# Fitting a helical minibinder to a DUF3151 protein

A phenylalanine stood out near one end of the binding site on the DUF3151 domain-containing protein from Actinomycetes. Beyond its ring ran a helical surface rich in alanine and leucine, with glutamates at the far edge. All structures and binding effects described here were computed, and none was measured.

Target sequence: MESYAYARTGYHRGLDALRRSGWKGHGPVPWEHEPNRGFLRALHALARAAQAIGEQDEYERCTQFLKDSSPAAAQTLG

Starting binder, 70 residues: NNEEKNIEAIELLAEAIEAFIEFVEAVLKEGDEEEIEQAMDFIIEFLELMRRIARALKRKIRRLIRELNQ

The predicted pose of the binder on its target:
């Protein structure tokens, strides 16, 4: 229904990505998908590196990115 | 102490790099065009964070080297 289309750019593009890949491309990264676990482990290790050297701003950026990417991984990895 | 923290950070950065490379390889091998495009946004943000943290660690290591040369 185009009449409610309040200039939604890419409203069809999101649906195409879902049908094509099986991964949504938006929202939380599925933790159970093996390639995504590598990314999530990498981000967690990066956050811990920032923490170790007292880079608080970067630590908070990394942990927020991890939470936005996968709340489940953020809880599990700590 | 600061030396132990710096060593820990080096080890964690190495771990992060290895895991990140595995992710990129998997995306390039198994991803379709849309998956690769979406992964690029995450990759760019991760690389910026890594660059900032690596630069901070480099500054701390340079300080230690100056101290050792006294």
């Amino acid at each position: 229904m185009e009449s409610y289309a309040y200039a939604r750019t890419g409203y069809h593009r999101g649906l195409d990505a879902l049908r094509r890949s099986g991964w949504k491309g938006h929202g939380p990264v599925p933790w159970e998908h093996e390639p995504n676990r590598g990314f999530l482990r990498a981000l967690h290790a990066l956050a811990r590196a920032a923490q170790a050297i007292g880079e608080q701003d970067e630590y908070e950026r990394c942990t927020q990115f991890l939470k936005d990417s996968s709340p489940a991984a953020a809880q599990t990895l700590g | 102490n600061n030396e132990e923290k710096n060593i820990e950070a080096i080890e964690l950065l190495a771990e992060a790099i290895e895991a990140f490379i595995e992710f990129v390889e998997a995306v390039l091998k198994e991803g379709d065009e849309e998956e690769i495009e979406q992964a690029m946004d995450f990759i760019i943000e991760f690389l910026e964070l890594m660059r900032r943290i690596a630069r901070a660690l480099k500054r701390k290591i340079r300080r230690l080297i100056r101290e050792l040369n006294q």

The binder's first helix lay along target Ala42, Ala45, Ala49 and Ala52. Its second helix reached from target Trp23 and that phenylalanine, Phe39, past Leu46 to Glu55 and Glu58. Each step was made on the best design so far, called the parent, and compared with it.

## Step 1: p.Phe46Leu

Predicted binding was essentially unchanged by p.Phe46Leu, in the second helix. The binder's phenylalanine had touched target Phe39, Ala42, Leu43 and Leu46, whereas leucine reached only Phe39 and Leu43. Binder Leu13 also lost target Ala49. A smaller hydrophobic side chain apparently sufficed here, but it offered no advantage and was not kept.

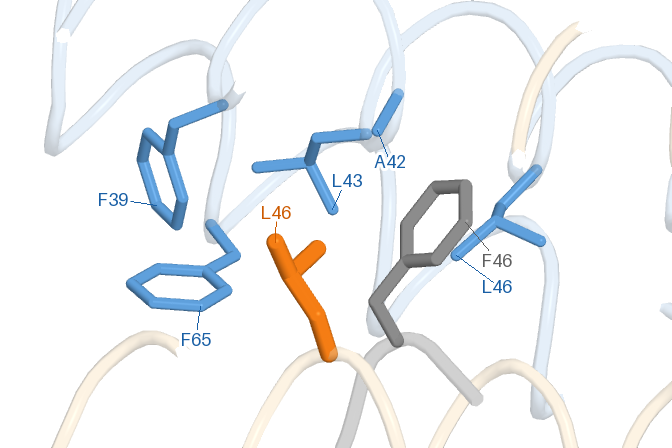
Binder p.Phe46Leu beside target Phe39, Ala42, Leu43 and Leu46, with the old side chain gray, the new one orange and target residues blue. Dashes in these pictures mark polar contacts in a single prediction; the text goes by what most predictions agree on, which may be fewer bonds.

## Step 2: p.Glu8Val/p.Leu13Met/p.Glu45Met/p.Met50Phe

The calculation neither favored nor disfavored p.Glu8Val/p.Leu13Met/p.Glu45Met/p.Met50Phe. In the first helix, Val8 only grazed target Ala52, while Met13 added target Leu46 to its contact with Ala49. In the second, Met45 and Phe50 kept their predecessors' partners, target Phe65 and Leu46 respectively. Binder Phe42 lost target Trp23, and binder Phe46 lost target Leu43. Gains and losses may have cancelled, and the parent stayed.

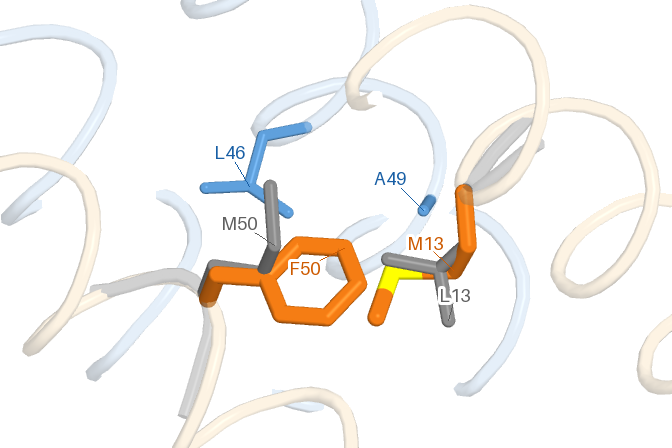
Binder p.Leu13Met/p.Met50Phe near target Leu46 and Ala49, with the old binder laid onto the new pose.

## Step 3: p.Ala16Phe/p.Leu49Met/p.Ala56Val/p.Lys60Asp

The design carrying p.Ala16Phe/p.Leu49Met/p.Ala56Val/p.Lys60Asp was predicted to bind worse and was dropped. Binder Phe16 lost the alanine's contact with target Ala45, and Met49 left target Arg61 and Cys62 for Leu46. Binder Val56 gained target Ile53, but Asp60 had no lasting partner. A new salt bridge from binder Glu15 to target Arg41 did not make up the difference. Crowding at position 16, or an acid placed near target Glu55, could have contributed, though neither was tested alone.

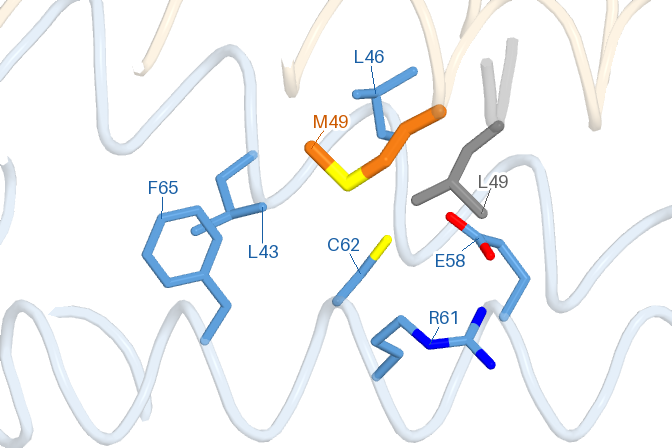
Binder p.Leu49Met among target Leu46, Arg61, Cys62 and Phe65.

## Step 4: p.Gln38Ala

With p.Gln38Ala, the modelled interaction stayed about as strong as before. The glutamine, early in the second helix, had rested against target Trp23, while alanine only brushed target Gly14 and Ala17. The tryptophan contact therefore seemed to be worth little. The parent retained Gln38.

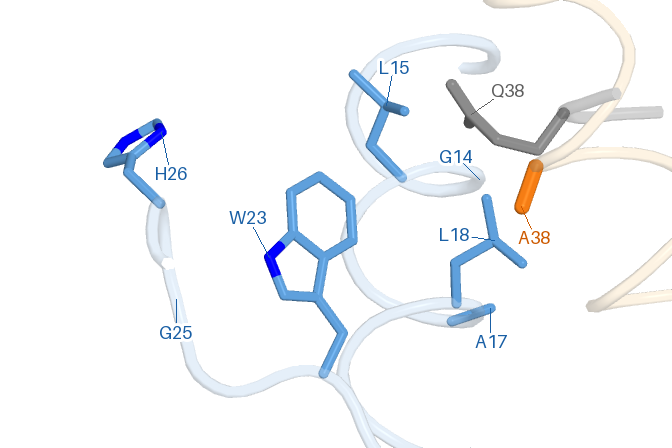
Binder p.Gln38Ala with target Gly14, Ala17 and Trp23.

## Step 5: p.Glu35Gln

Removing a charge through p.Glu35Gln made no appreciable difference to predicted binding, and the mutation was not kept. Binder Glu35 had lain against target Ser21, and the similarly sized amide made only a glancing contact with target Arg20. This edge of the interface appeared not to need the acid.

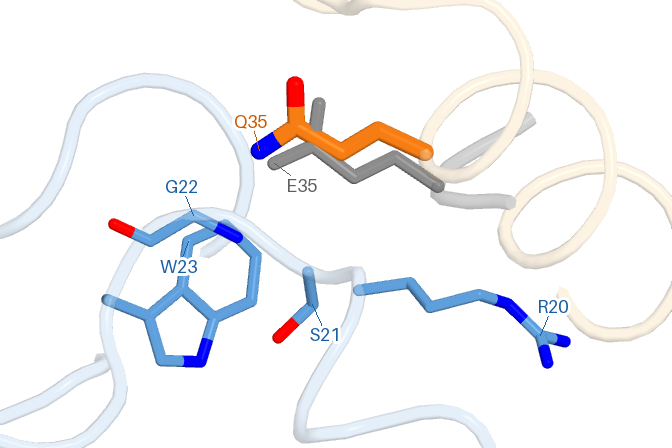
Binder p.Glu35Gln near target Arg20, Ser21 and Trp23.

## Step 6: p.Phe42Asn

The mutation p.Phe42Asn was predicted to strengthen binding, and this design became the parent. From the second helix, the phenylalanine had touched target Trp23, Val29, Phe39 and Phe65, of which asparagine kept only Phe39 and Phe65. Elsewhere, binder Lys60 settled against target Glu55, and binder Phe23 lost target Pro35.

These contacts did not readily explain the gain. One possibility was that a compact amide sat more comfortably than a bulky ring beside the target loop around Gly27.

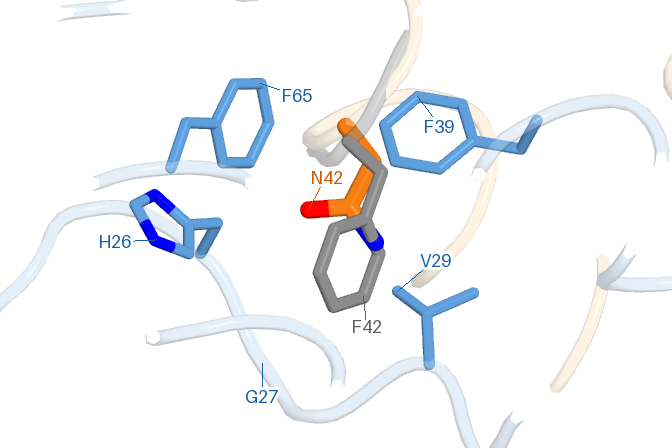
Binder p.Phe42Asn with target Gly27, Val29, Phe39 and Phe65, the old binder superposed on the new pose.

## Step 7: p.Lys60Asn

Predicted binding held level after p.Lys60Asn. Late in the second helix, the lysine had leaned on target Ile53 and Glu55, with a hydrogen bond to the backbone of the former and a salt bridge to the latter. Asparagine scarcely reached target Ile53. Polar contacts at a rim compete with water, which may be why their loss cost so little. Lys60 stayed.

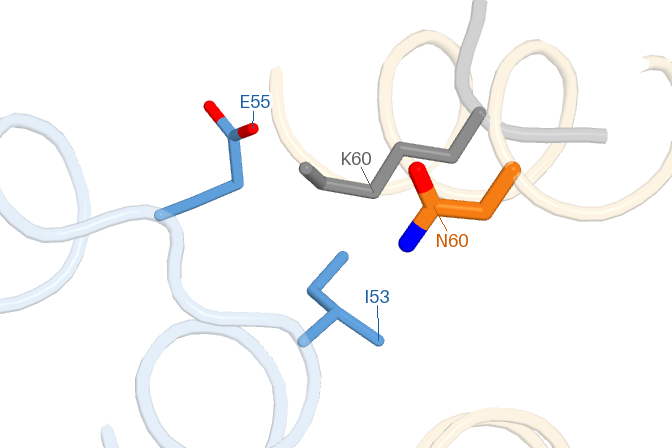
Binder p.Lys60Asn beside target Ile53 and Glu55.

## Step 8: p.Glu45Gln

The calculation was indifferent to p.Glu45Gln, so it was not adopted. Glutamate and glutamine both lay against target Phe65 from the second helix. That contact probably depended on the aliphatic stem they share more than on the terminal charge.

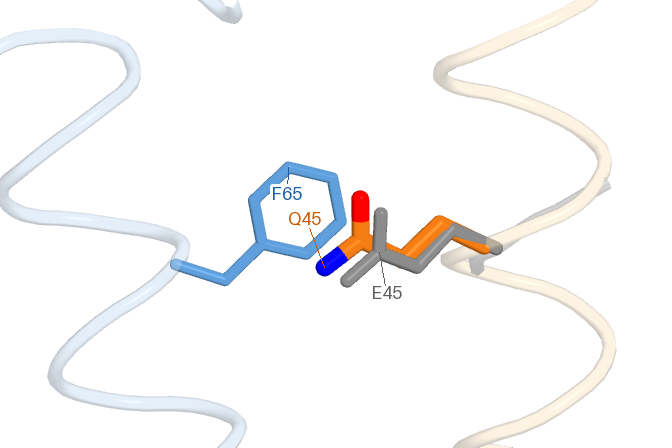
Binder p.Glu45Gln against target Phe65, with the old binder overlaid on the new pose.

## Step 9: p.Ile53Gln

The modelled interaction got weaker with p.Ile53Gln, and the parent was retained. The binder's isoleucine had nestled against target Leu46, Ala50 and Glu58. Glutamine still touched Leu46 and Ala50 and even formed hydrogen bonds to their backbone, but it lost Glu58. Burying an amide means stripping away its water, and in this largely nonpolar patch the new bonds probably failed to repay that cost.

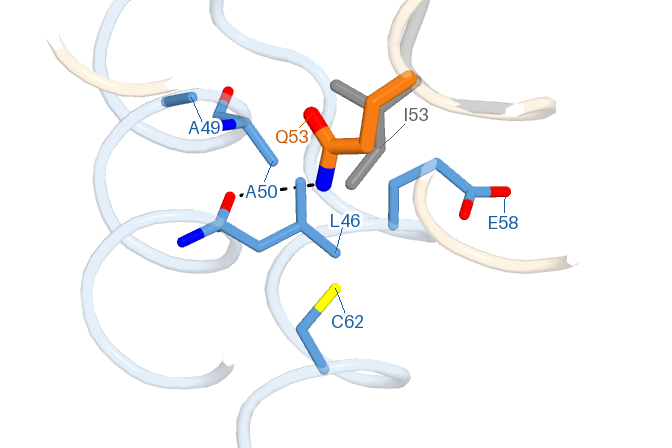
Binder p.Ile53Gln among target Leu46, Ala50 and Glu58, with the old binder laid onto the new pose.

## Step 10: p.Glu45Met

A design with p.Glu45Met was predicted to bind about as well as the parent and was set aside. Methionine kept the contact with target Phe65 and also reached target Trp23. Its flexible thioether generally suits aromatic neighbors, yet the extra contact brought no evident benefit, echoing the small effect of losing Trp23 in step 4.

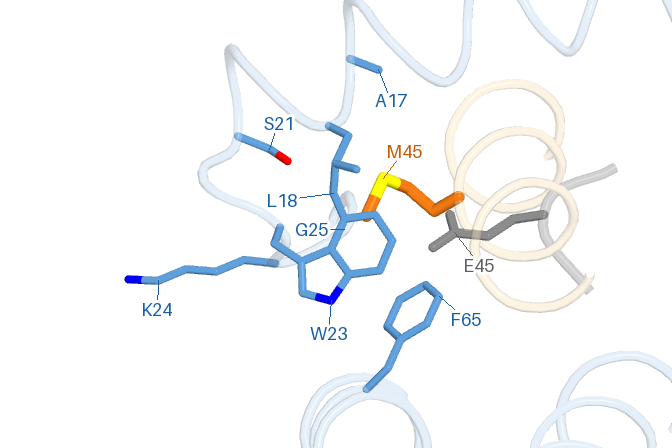
Binder p.Glu45Met with target Trp23 and Phe65.

## Step 11: p.Lys5Arg

Near the start of the first helix, p.Lys5Arg left predicted binding unchanged. Lysine had rested on target Ala52, whereas arginine only skimmed target Ala52 and Ile53. The charge was conserved and the position peripheral, which plausibly explained the tolerance. The parent stayed as it was.

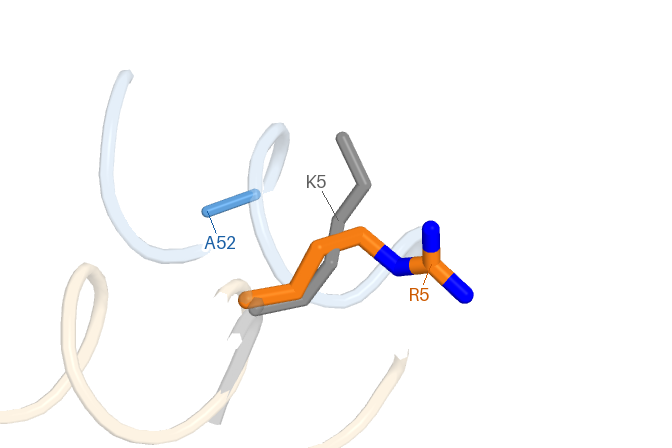
Binder p.Lys5Arg next to target Ala52.

## Step 12: p.Ile44Leu

The mutation p.Ile44Leu was predicted neither to strengthen nor to weaken binding, and was not kept. Neither isomer made a lasting contact with the target from this second-helix position. Binder Ala16 picked up target Ala45, without apparent consequence.

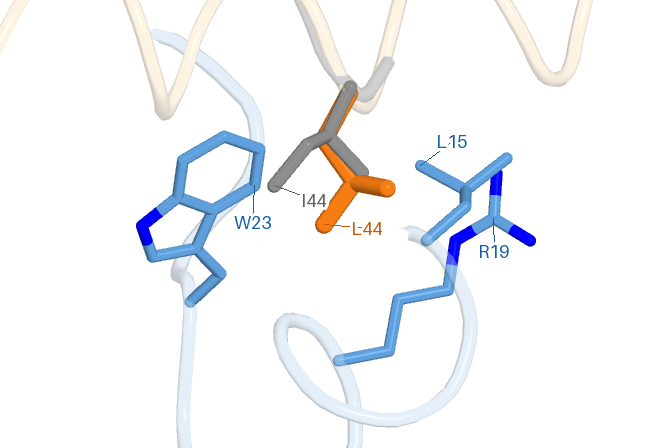
Binder p.Ile44Leu with target Leu15, Arg19 and Trp23, the old binder superposed on the new pose.

## Step 13: p.Leu49Phe

Introducing a ring with p.Leu49Phe left the modelled interaction much the same. Like leucine, phenylalanine met target Arg61, Cys62 and Phe65. One helical turn away, however, binder Phe46 lost target Phe39 and Leu43. The larger residue seemed to fit at its neighbor's expense, and Leu49 remained.

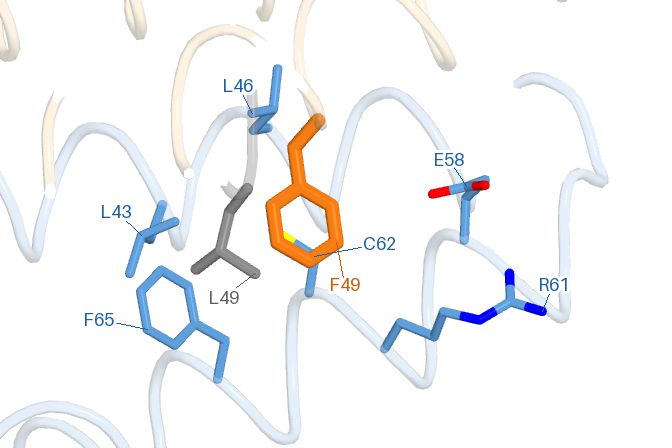
Binder p.Leu49Phe among target Leu43, Arg61, Cys62 and Phe65.

## Step 14: p.Arg52Tyr

No clear change in predicted binding followed p.Arg52Tyr. The binder's arginine had formed a salt bridge with target Glu58 while sitting close to the like charge of target Arg61. Tyrosine still touched Glu58 but removed both the attraction and the repulsion, which may have roughly balanced. The parent kept Arg52.

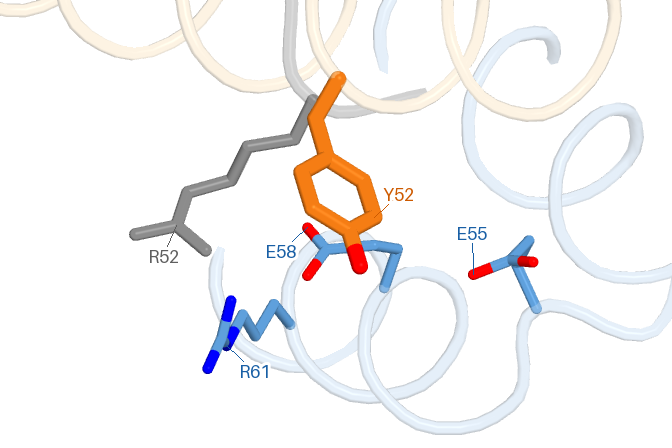
Binder p.Arg52Tyr near target Glu55, Glu58 and Arg61.

## Step 15: p.Ala9Phe

The calculation showed no preference for p.Ala9Phe over the parent. The ring retained the alanine's contact with target Ala49 and extended to target Ile53. Binder Ala16 gained target Ala45 and Leu46, and binder Glu45 gained target His26, while binder Leu13 lost Ala49. This part of the first helix apparently had room for bulk without rewarding it, and Ala9 stayed.

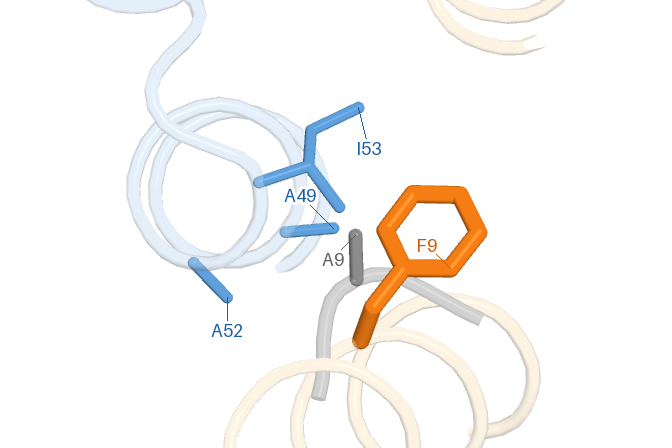
Binder p.Ala9Phe beside target Ala49, Ala52 and Ile53, with the old binder overlaid on the new pose.

## Step 16: p.Lys5Arg/p.Phe23Trp/p.Glu33Gly/p.Asp41Gly

Predicted binding was improved by p.Lys5Arg/p.Phe23Trp/p.Glu33Gly/p.Asp41Gly, and all four mutations passed into the new parent. In the first helix, Trp23 covered target Asn36, Gly38 and Phe39 as phenylalanine had, and added a hydrogen bond to Asn36. An indole offers an NH donor that a phenyl ring lacks. Binder Arg5 only grazed target Ala52 and Ile53, Gly41 brushed target Gly25 and His26, and Gly33 had no stable contact.

Unmutated positions shifted too. Binder Asn42 formed a hydrogen bond to the backbone of target Gly27, Phe20 reached target Phe39, and Leu12 gained target Ala45. Contacts with target Pro35 and Arg41 were lost, including the salt bridge from binder Glu22 to Arg41.

The tryptophan was an attractive explanation, but removing the Asp41 side chain might also have let the target loop approach. No mutation could take sole credit, and Arg5 alone had been neutral.

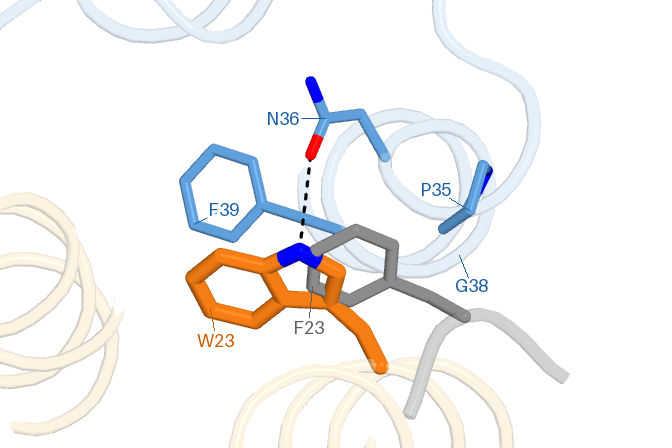
Binder p.Phe23Trp with target Pro35, Asn36, Gly38 and Phe39.

## Step 17: p.Asn42Lys/p.Ile44Thr/p.Glu45Thr/p.Lys60Phe

The combination p.Asn42Lys/p.Ile44Thr/p.Glu45Thr/p.Lys60Phe was strongly disfavored by the calculation and was discarded. Binder Lys42 touched target Val29 and Phe39 but lacked the hydrogen bond to Gly27. Phe60 gave up the lysine's hold on target Ile53 and Glu55. Thr45 kept target Phe65, and Thr44 remained without a partner. The first helix also lost contacts, at Ala9, Leu12 and Ala19.

Because positions 44, 45 and 60 had tolerated other single mutations, suspicion fell on the long, charged Lys42 among nonpolar neighbors, although this step did not isolate it.

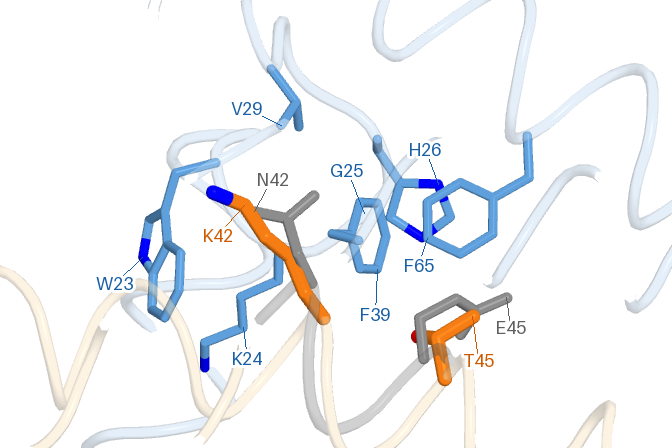
Binder p.Asn42Lys/p.Glu45Thr near target His26, Val29, Phe39 and Phe65.

## Step 18: p.Ala19Asp/p.Gly41Pro/p.Asn42Pro/p.Ile53Thr

With p.Ala19Asp/p.Gly41Pro/p.Asn42Pro/p.Ile53Thr, predicted binding was reduced, and the parent stood. Binder Asp19 brought a charge against target Gly38 and Ala42, where alanine had sat. Pro41 met target Leu15 and Leu18, while Pro42 kept target Phe39 but lost the bond to Gly27. Binder Thr53 retained target Leu46 and Ala50 and exchanged Glu58 for Ala49.

Consecutive prolines could have strained the second helix, and a polar residue at position 53 recalled step 9. Their separate effects remained unknown.

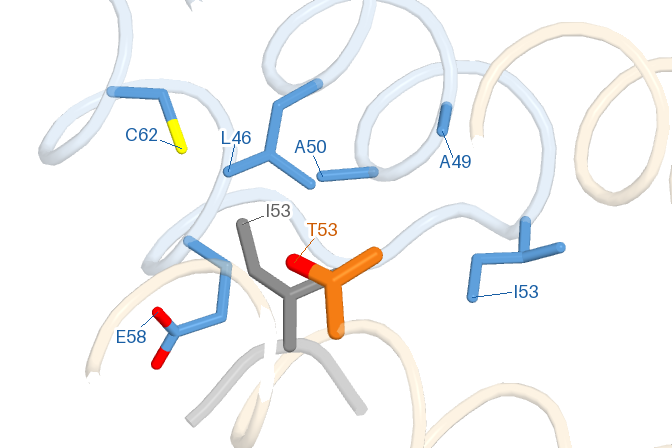
Binder p.Ile53Thr among target Leu46, Ala49, Ala50 and Glu58.

## The final design

The best design came from step 16 and carried p.Lys5Arg/p.Phe23Trp/p.Glu33Gly/p.Asp41Gly/p.Phe42Asn. It was predicted to bind far better than the starting design, and its interface was modelled with confidence.

Final sequence: NNEERNIEAIELLAEAIEAFIEWVEAVLKEGDGEEIEQAMGNIIEFLELMRRIARALKRKIRRLIRELNQ

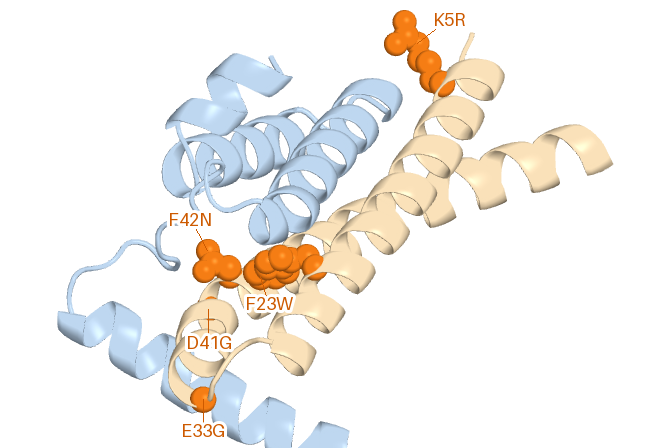
The whole final complex, with the target pale blue, the binder pale orange and side chains that differ from the start as orange spheres.

## What this target wanted from a binder

The predictions favored a nonpolar core shared between two helices. On the first, binder Ala9, Leu12, Leu13, Ala16 and Ala19 fitted the target's alanine-rich face. On the second, Phe46, Met50 and Ile53 gathered around target Leu46, while Leu49 covered target Cys62 and Phe65. Binder position 53 gave the clearest case for a hydrophobic side chain, whereas positions 46 and 49 each accepted leucine or phenylalanine.

Around target Phe39, the favored design combined packing with hydrogen bonds. Asparagine at binder position 42 was the only single mutation that improved predicted binding, and it later bonded to the backbone of target Gly27. Binder Trp23 bonded to target Asn36, although its support came only from a combined step. At the rim, binder positions 35, 45, 52 and 60 could each lose their charge with little predicted effect.

The calculation argued against a polar residue at binder position 53. Less certainly, because these mutations came in groups, it also argued against lysine at 42, prolines in the second helix, a bulky ring at 16 and acids at 19 or 60.